Engineer: The surface this nanobody covers on an alphaproteobacterial arsenate reductase is largely helical, a hydrophobic patch bordered by polar and charged residues.

The target is: MINIYGLKNCDSCRKAIKWLNDNNHSYEFFDFKKNSITKDKIKEWLKVHGIDKILNKKSTTWRQLDQNLRDNYESDALTILENFPTLIKRPFWEINSKTLKTLEPGFLDEQKKYLEELKK

The starting nanobody is: EVQLVESGGGVVQPGGSLRLSCAASGSIEEANIVAWYRQAPGKQRELVALIFRFGSIKSADSVKGRFTISRVNAKDTVYLQMNSLRPEDTALYYCYMVILIDDDLPRYWGQGTLVTVSS

Co-folded model of the target and the binder:
Amino acid sequence: MINIYGLKNCDSCRKAIKWLNDNNHSYEFFDFKKNSITKDKIKEWLKVHGIDKILNKKSTTWRQLDQNLRDNYESDALTILENFPTLIKRPFWEINSKTLKTLEPGFLDEQKKYLEELKK
Amino acid sequence: EVQLVESGGGVVQPGGSLRLSCAASGSIEEANIVAWYRQAPGKQRELVALIFRFGSIKSADSVKGRFTISRVNAKDTVYLQMNSLRPEDTALYYCYMVILIDDDLPRYWGQGTLVTVSS
Repeated sequence: MINIYGLKNCDSCRKAIKWLNDNNHSYEFFDFKKNSITKDKIKEWLKVHGIDKILNKKSTTWRQLDQNLRDNYESDALTILENFPTLIKRPFWEINSKTLKTLEPGFLDEQKKYLEELKK
Repeated sequence: EVQLVESGGGVVQPGGSLRLSCAASGSIEEANIVAWYRQAPGKQRELVALIFRFGSIKSADSVKGRFTISRVNAKDTVYLQMNSLRPEDTALYYCYMVILIDDDLPRYWGQGTLVTVSS
């Protein structure tokens, strides 16, 4: 079961959802703005990928974030992502409710190849 | 537009205590950060303490153990309990709030309340 986290108005998320539909994958979409991400889940995501793979430094939210939070993002990672979910790279993936080291956030050829290998 | 109004400032002797209040004109429940900043004469504005929406707190090293920030969402009010005050705590204290709206982080500042610590 594929879980995809993101925002409905995000181009990469829309492209990923269209691709999942076109390739007959079963998935569930979780909107960051409508679904609270639990602290335990963010902690798991950080443990598997690390902050640098998860944090979207190209986002408007990042550019506007208070300097002291930006300067300390590594030590404050859990708190920052919990309070500002728009900082999470999207789409963010889980397989059977767990994120995988080999399935990094984003929607490039690497994610497509991995998701197709899951089909068998 | 949210307006923030500080109160509780005044003159106090070293070692004394003050409690600052910040009343918001709207709900603070959705505010991702509420905080106190201060600015002493001739210095840059600096963070004193902040509290995130879900309860995590950060404080400046210079005030750790002496100042406590709290938020009471039901009253739309932020507090700063200031204990063991020192002359270097003399400053104009500002209430500050950040709300995440879509991808933007609009910020709101109060006008400030003066704290003077003198013998």

Analyst: Every structure and outcome here comes from computation, with nothing measured experimentally. Numbering runs sequentially along each chain and follows no antibody scheme. Each mutant is made from, and compared with, the working design, meaning the best so far.

Engineer: What does L105K do? In CDR3, Leu105 rests against the target's Thr61, Gln64, Leu65 and Phe84, and its backbone hydrogen-bonds to Gln64.

Analyst: Predicted affinity decreases sharply, and no reliable binding arrangement emerges. Burying a charge in this hydrophobic patch is probably costly.

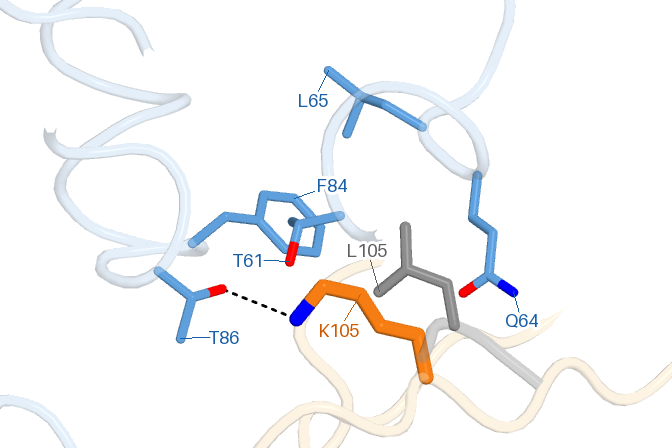
L105K beside target Leu65 and Phe84, with the old side chain gray, the new one orange and target residues blue. Only one of the repeated predictions is pictured each time, with dashes for its possible hydrogen bonds; the text goes by what most predictions agree on, which may be fewer bonds.

Engineer: And L100V? Leu100, also in CDR3, touches target Phe84.

Analyst: The mutant is predicted to bind worse. Valine still reaches Phe84, so the contacts don't explain the loss.

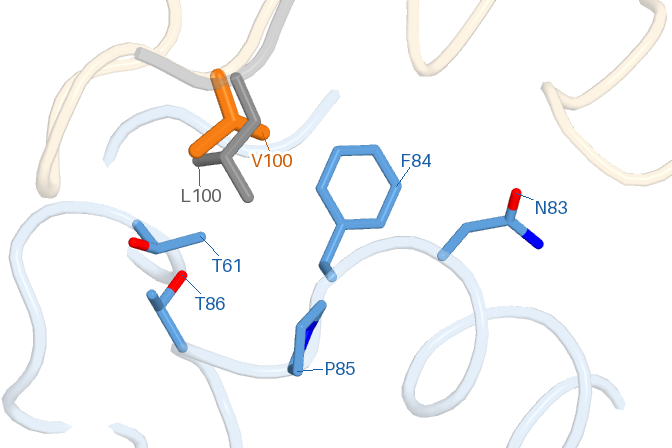
L100V near target Phe84, Pro85 and Thr86.

Engineer: What about K58R+L100M+R107Y? Beyond the Leu100 contact, CDR2's Lys58 touches target Leu69 and pairs with Asp76, while CDR3's Arg107 bonds to target Asp66 and the Gln64 backbone.

Analyst: It is predicted to bind more weakly. Arg58 keeps only the salt bridge, Met100 adds target Pro85 and Thr86, and Tyr107 makes no lasting contact. Losing the Asp66 charge pair may matter, though no change is isolated.

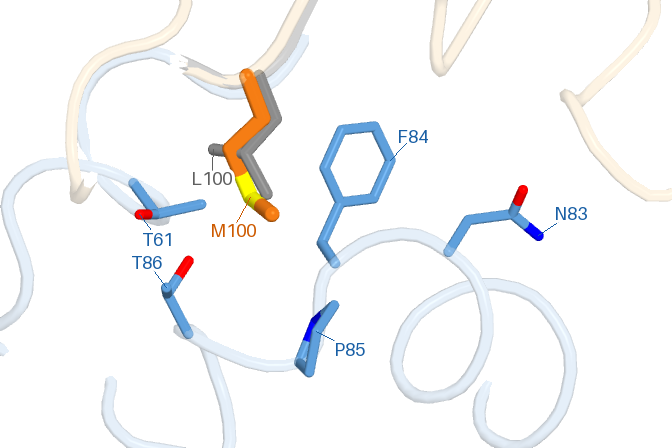
L100M beside target Phe84, Pro85 and Thr86.

Engineer: Take N32Q+Y96R+L105P. Alongside Leu105, this replaces CDR1's Asn32, which bonds to target Asn83's backbone and touches Phe84, and CDR3's Tyr96, which hydrogen-bonds to target Asp66.

Analyst: It is predicted to bind far worse, with no dependable placement. Proline lacks both leucine's reach and a backbone NH, a plausible contributor.

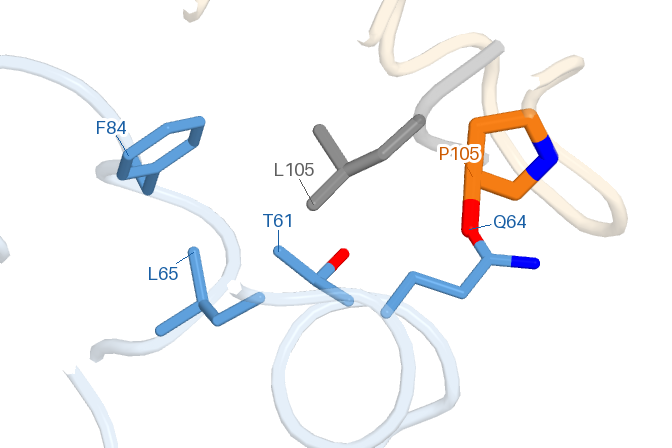
L105P among target Thr61, Gln64, Leu65 and Phe84.

Engineer: And N32Y alone, at that contact with target Asn83 and Phe84?

Analyst: Predicted affinity decreases. Tyrosine lies against both but loses the hydrogen bond, which may be the cost. Binder Leu100 also leaves Phe84, although Asp103 gains contact with target Thr60.

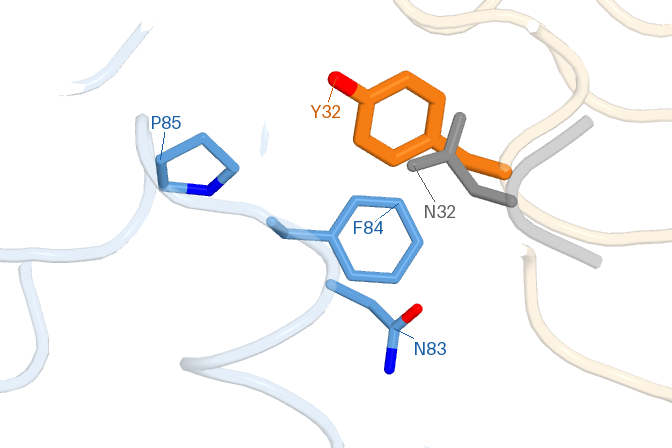
N32Y next to target Asn83 and Phe84.

Engineer: How does F52R+S56R+D104S fare? In CDR2, Phe52 covers target Leu69, Thr79 and Asn83, and Ser56 grazes Thr79. CDR3's Asp104 hydrogen-bonds to target Gln64.

Analyst: It is predicted to bind much more weakly, and its position on the target is uncertain. Trading aromatic packing for two bulky positive residues could be responsible.

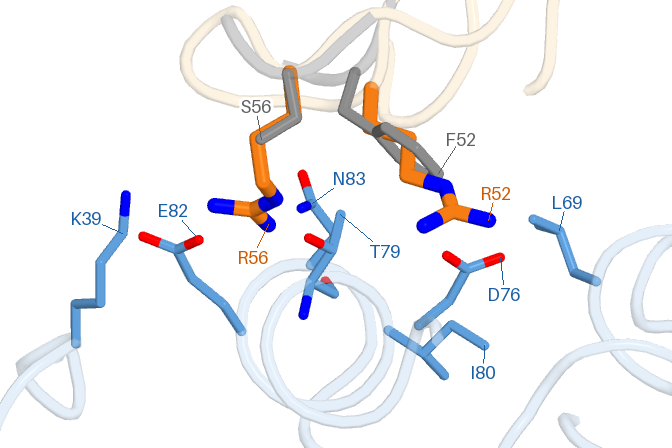
F52R+S56R overlaid on the earlier design's pose, near target Leu69, Thr79 and Asn83.

Engineer: Consider K58L+D103Y+L105S. Lys58 pairs with target Asp76, Asp103 in CDR3 bonds through its backbone to target Thr61, and Leu105 occupies the hydrophobic patch.

Analyst: Predicted affinity decreases steeply, leaving no trustworthy model of the complex. Leucine cannot form a salt bridge, and serine probably underfills the patch.

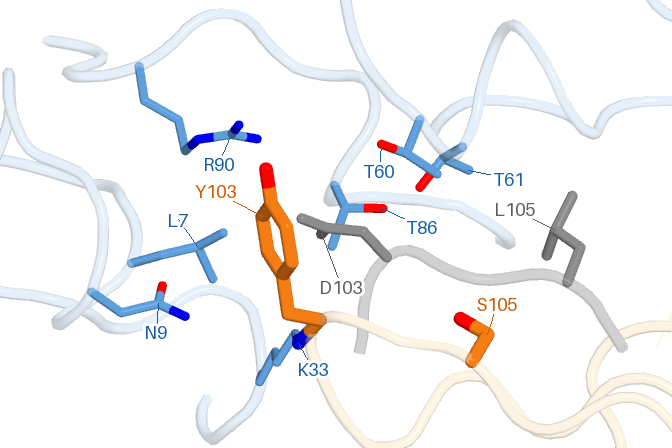
D103Y+L105S near target Thr61, Thr86 and Arg90.

Engineer: What of I33R? Ile33, in CDR1, leans on target Phe84.

Analyst: This mutant is predicted to bind far worse and cannot be placed reliably. Arginine's charge and length likely suit the nonpolar surroundings poorly.

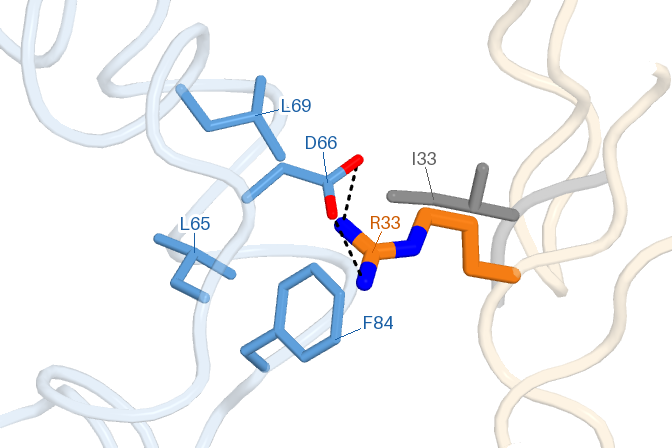
I33R among target Leu65, Leu69 and Phe84.

Engineer: And N32L+V98Q+L105K? Asn32 and Leu105 both meet target Phe84, while CDR3's Val98 only brushes target Asp66.

Analyst: There is a large decrease in predicted affinity, with no clear binding mode. L105K does that alone, so this says little about the other two changes.

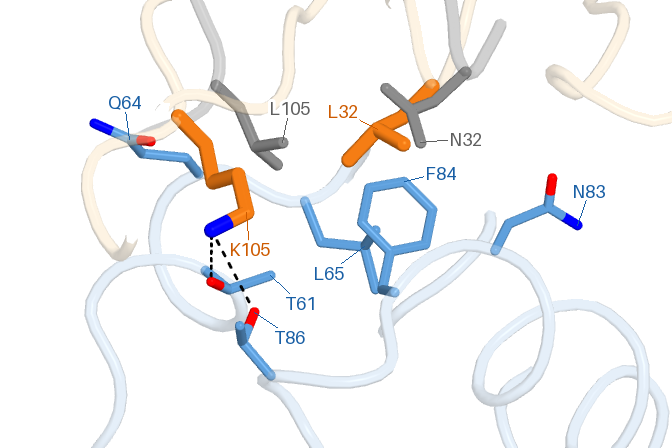
N32L+L105K around target Leu65, Asn83 and Phe84.

Engineer: What happens with D103E? Asp103 holds target Thr61 through backbone hydrogen bonds.

Analyst: Predicted affinity increases, and this becomes the working design. Glu103 keeps those bonds, touches target Leu7 and Thr86, and forms a salt bridge with Arg90. The extra methylene apparently brings the charge within reach, outweighing binder Leu100's lost packing against Phe84.

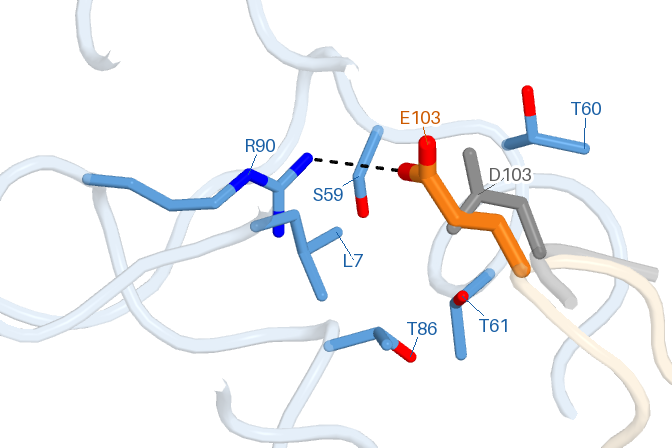
D103E with target Leu7, Thr61, Thr86 and Arg90.

Engineer: How about E103Q+L105A+R107L? Those residues contact target Arg90, the hydrophobic patch and Asp66, respectively.

Analyst: The mutant is predicted to bind much more weakly, without a credible docked structure. Removing two charge pairs while shrinking the leucine probably strips away too much.

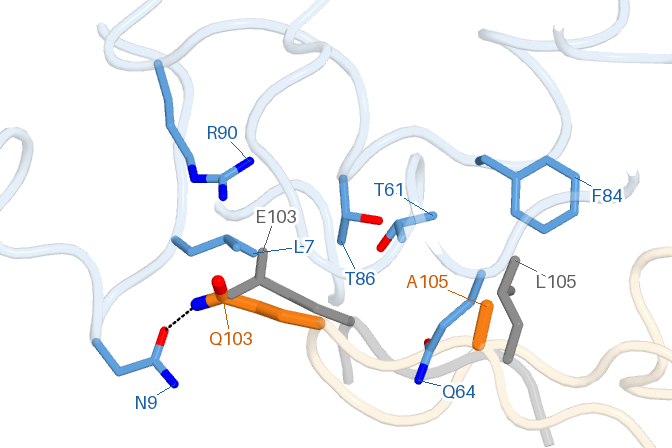
E103Q+L105A near target Thr61, Phe84 and Arg90.

Engineer: And S56N+L100S+E103L? Ser56 skims target Thr79, Leu100 now just grazes the Phe84 region, and Glu103 pairs with target Arg90.

Analyst: It is predicted to bind worse. Asn56 settles against Thr79, Ser100 makes no stable contact, and Leu103 keeps target Thr61 and Thr86 but loses Leu7 and Arg90. Binder Asp102 also loses target Lys33, so two missing salt bridges are a likely cause.

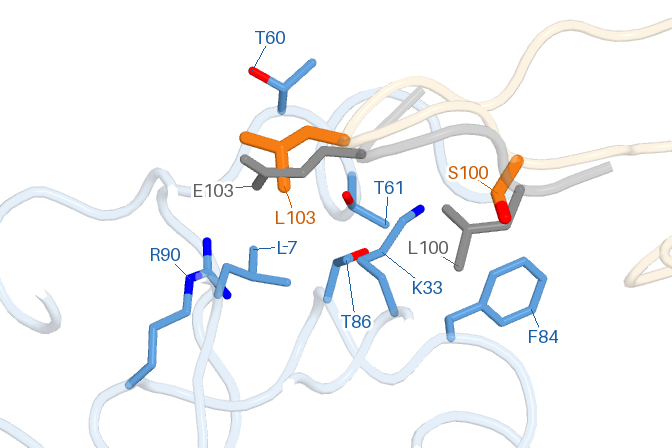
L100S+E103L near target Lys33, Phe84 and Arg90.

Engineer: What does R53K+S56D+D104N do? CDR2's Arg53 bonds through its backbone to target Asn83, Ser56 skims target Thr79, and Asp104 bonds to target Gln64.

Analyst: It is predicted to bind more tightly, and all three changes carry forward. Lys53 and Asn104 keep those bonds, with Asn104 adding packing. Asp56 touches and hydrogen-bonds to Thr79 and pairs with target Lys39, despite the like charge of Glu82 nearby. That pairing may help, but the credit cannot be divided.

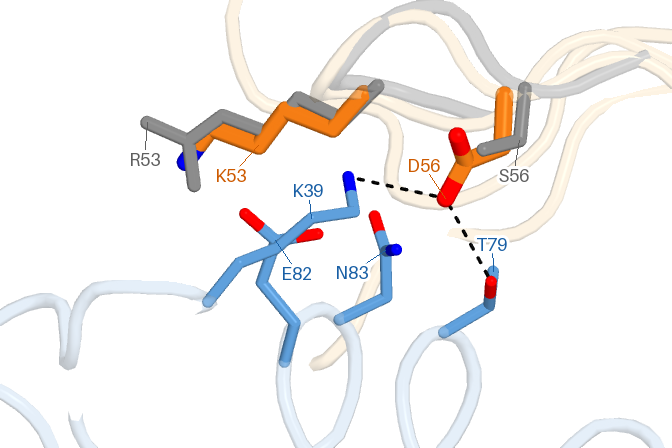
R53K+S56D beside target Lys39, Thr79, Glu82 and Asn83.

Engineer: Take N32I+K58L+E103H. The old residues bond to target Asn83, Asp76 and Arg90, respectively.

Analyst: Predicted affinity decreases greatly, and the contacts cannot be read with confidence. Presumably these side chains cannot replace the hydrogen bond and two salt bridges.

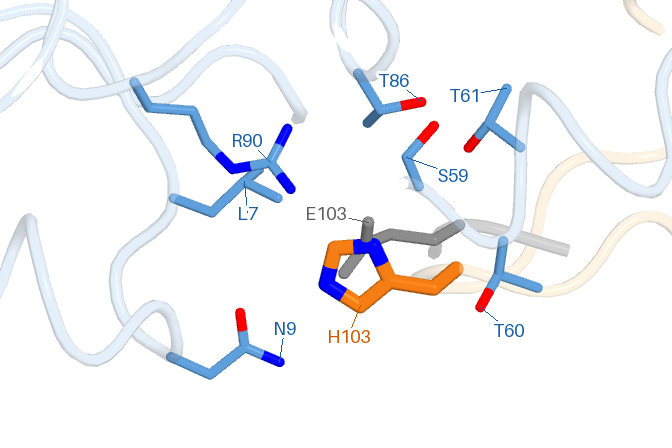
E103H near target Leu7, Thr61 and Arg90.

Engineer: What about N32Q+V34L+I99K+R107K? Asn32 meets target Asn83 and Phe84, and Arg107 meets target Gln64 and Asp66. Val34 in CDR1 and Ile99 in CDR3 have no consistent target contact.

Analyst: This mutant is predicted to bind better, so all four changes join the working design. Gln32 and Lys107 preserve the old contacts, Leu34 and Lys99 add none, and binder Phe54 gains a backbone hydrogen bond to Asn83. Subtle loop repositioning is possible, but the contacts don't single out a cause.

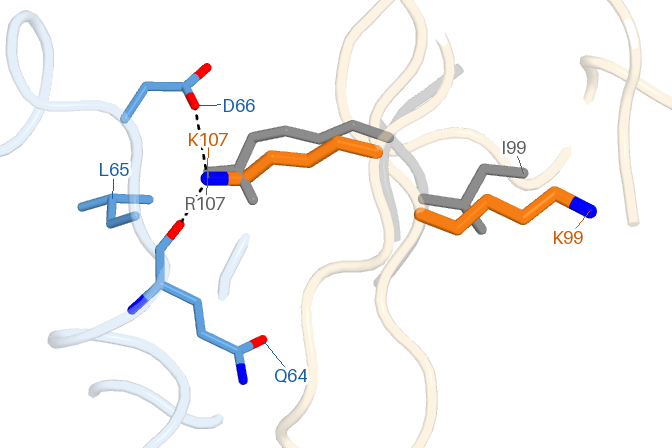
I99K+R107K with target Gln64, Leu65 and Asp66.

Engineer: And L50Y? Leu50, in CDR2, hardly reaches target Asn68.

Analyst: Predicted affinity is essentially unchanged, so Leu50 stays. Tyrosine hydrogen-bonds to target Asp66 and touches Leu69, but binder Phe54's bond to Asn83 disappears, perhaps cancelling the gain.

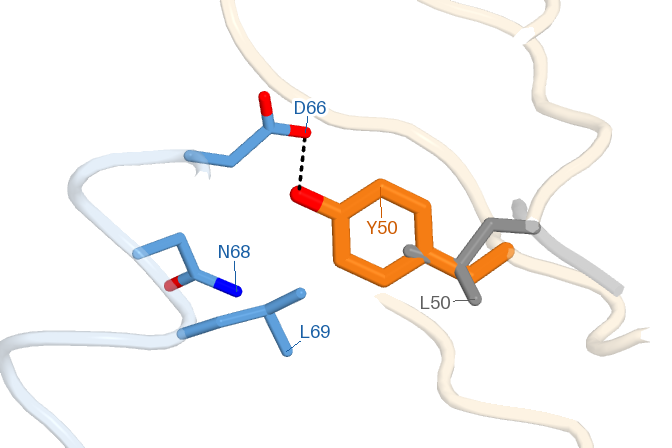
L50Y beside target Asp66, Asn68 and Leu69.

Engineer: Which design is best overall?

Analyst: The one carrying N32Q+V34L+R53K+S56D+I99K+D103E+D104N+R107K, which is predicted to bind far more tightly than the start, with a confidently modelled interface.

Its sequence is: EVQLVESGGGVVQPGGSLRLSCAASGSIEEAQILAWYRQAPGKQRELVALIFKFGDIKSADSVKGRFTISRVNAKDTVYLQMNSLRPEDTALYYCYMVKLIDENLPKYWGQGTLVTVSS

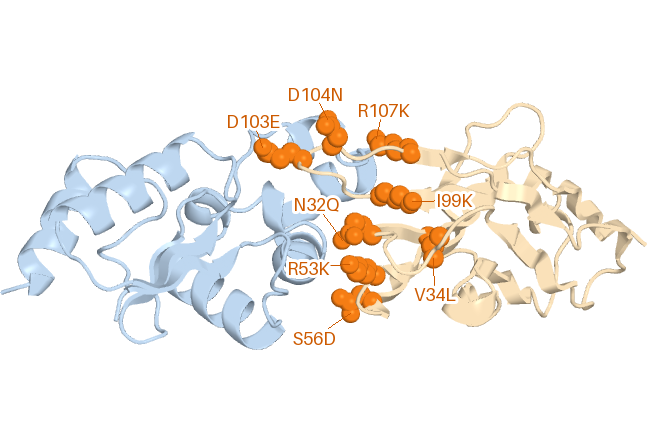
The final complex, with the target pale blue, the binder pale orange and side chains that differ from the start as orange spheres.

Engineer: So what does this target want from a binder?

Analyst: The predictions favor a hydrophobic centre, with binder Ile33 and Leu105 against target Phe84, and binder Phe52 over target Leu69 and Thr79. Beside it they favor an amide at binder position 32 to hydrogen-bond with target Asn83, plus backbone bonds to Thr61, Gln64 and Asn83.

Around the edge they favor complementary charges: acids at binder positions 56, 102 and 103 facing target Lys39, Lys33 and Arg90, with glutamate's length at 103, and basic residues at 58 and 107 facing target Asp76 and Asp66. Of these, only position 103 is tested by a single change.

They disfavor positive charge at binder positions 33 or 105, tyrosine at 32 and valine at 100. Every mutant that replaces Leu105 is predicted to bind far worse, and every one that gives up an edge salt bridge is predicted to bind more weakly.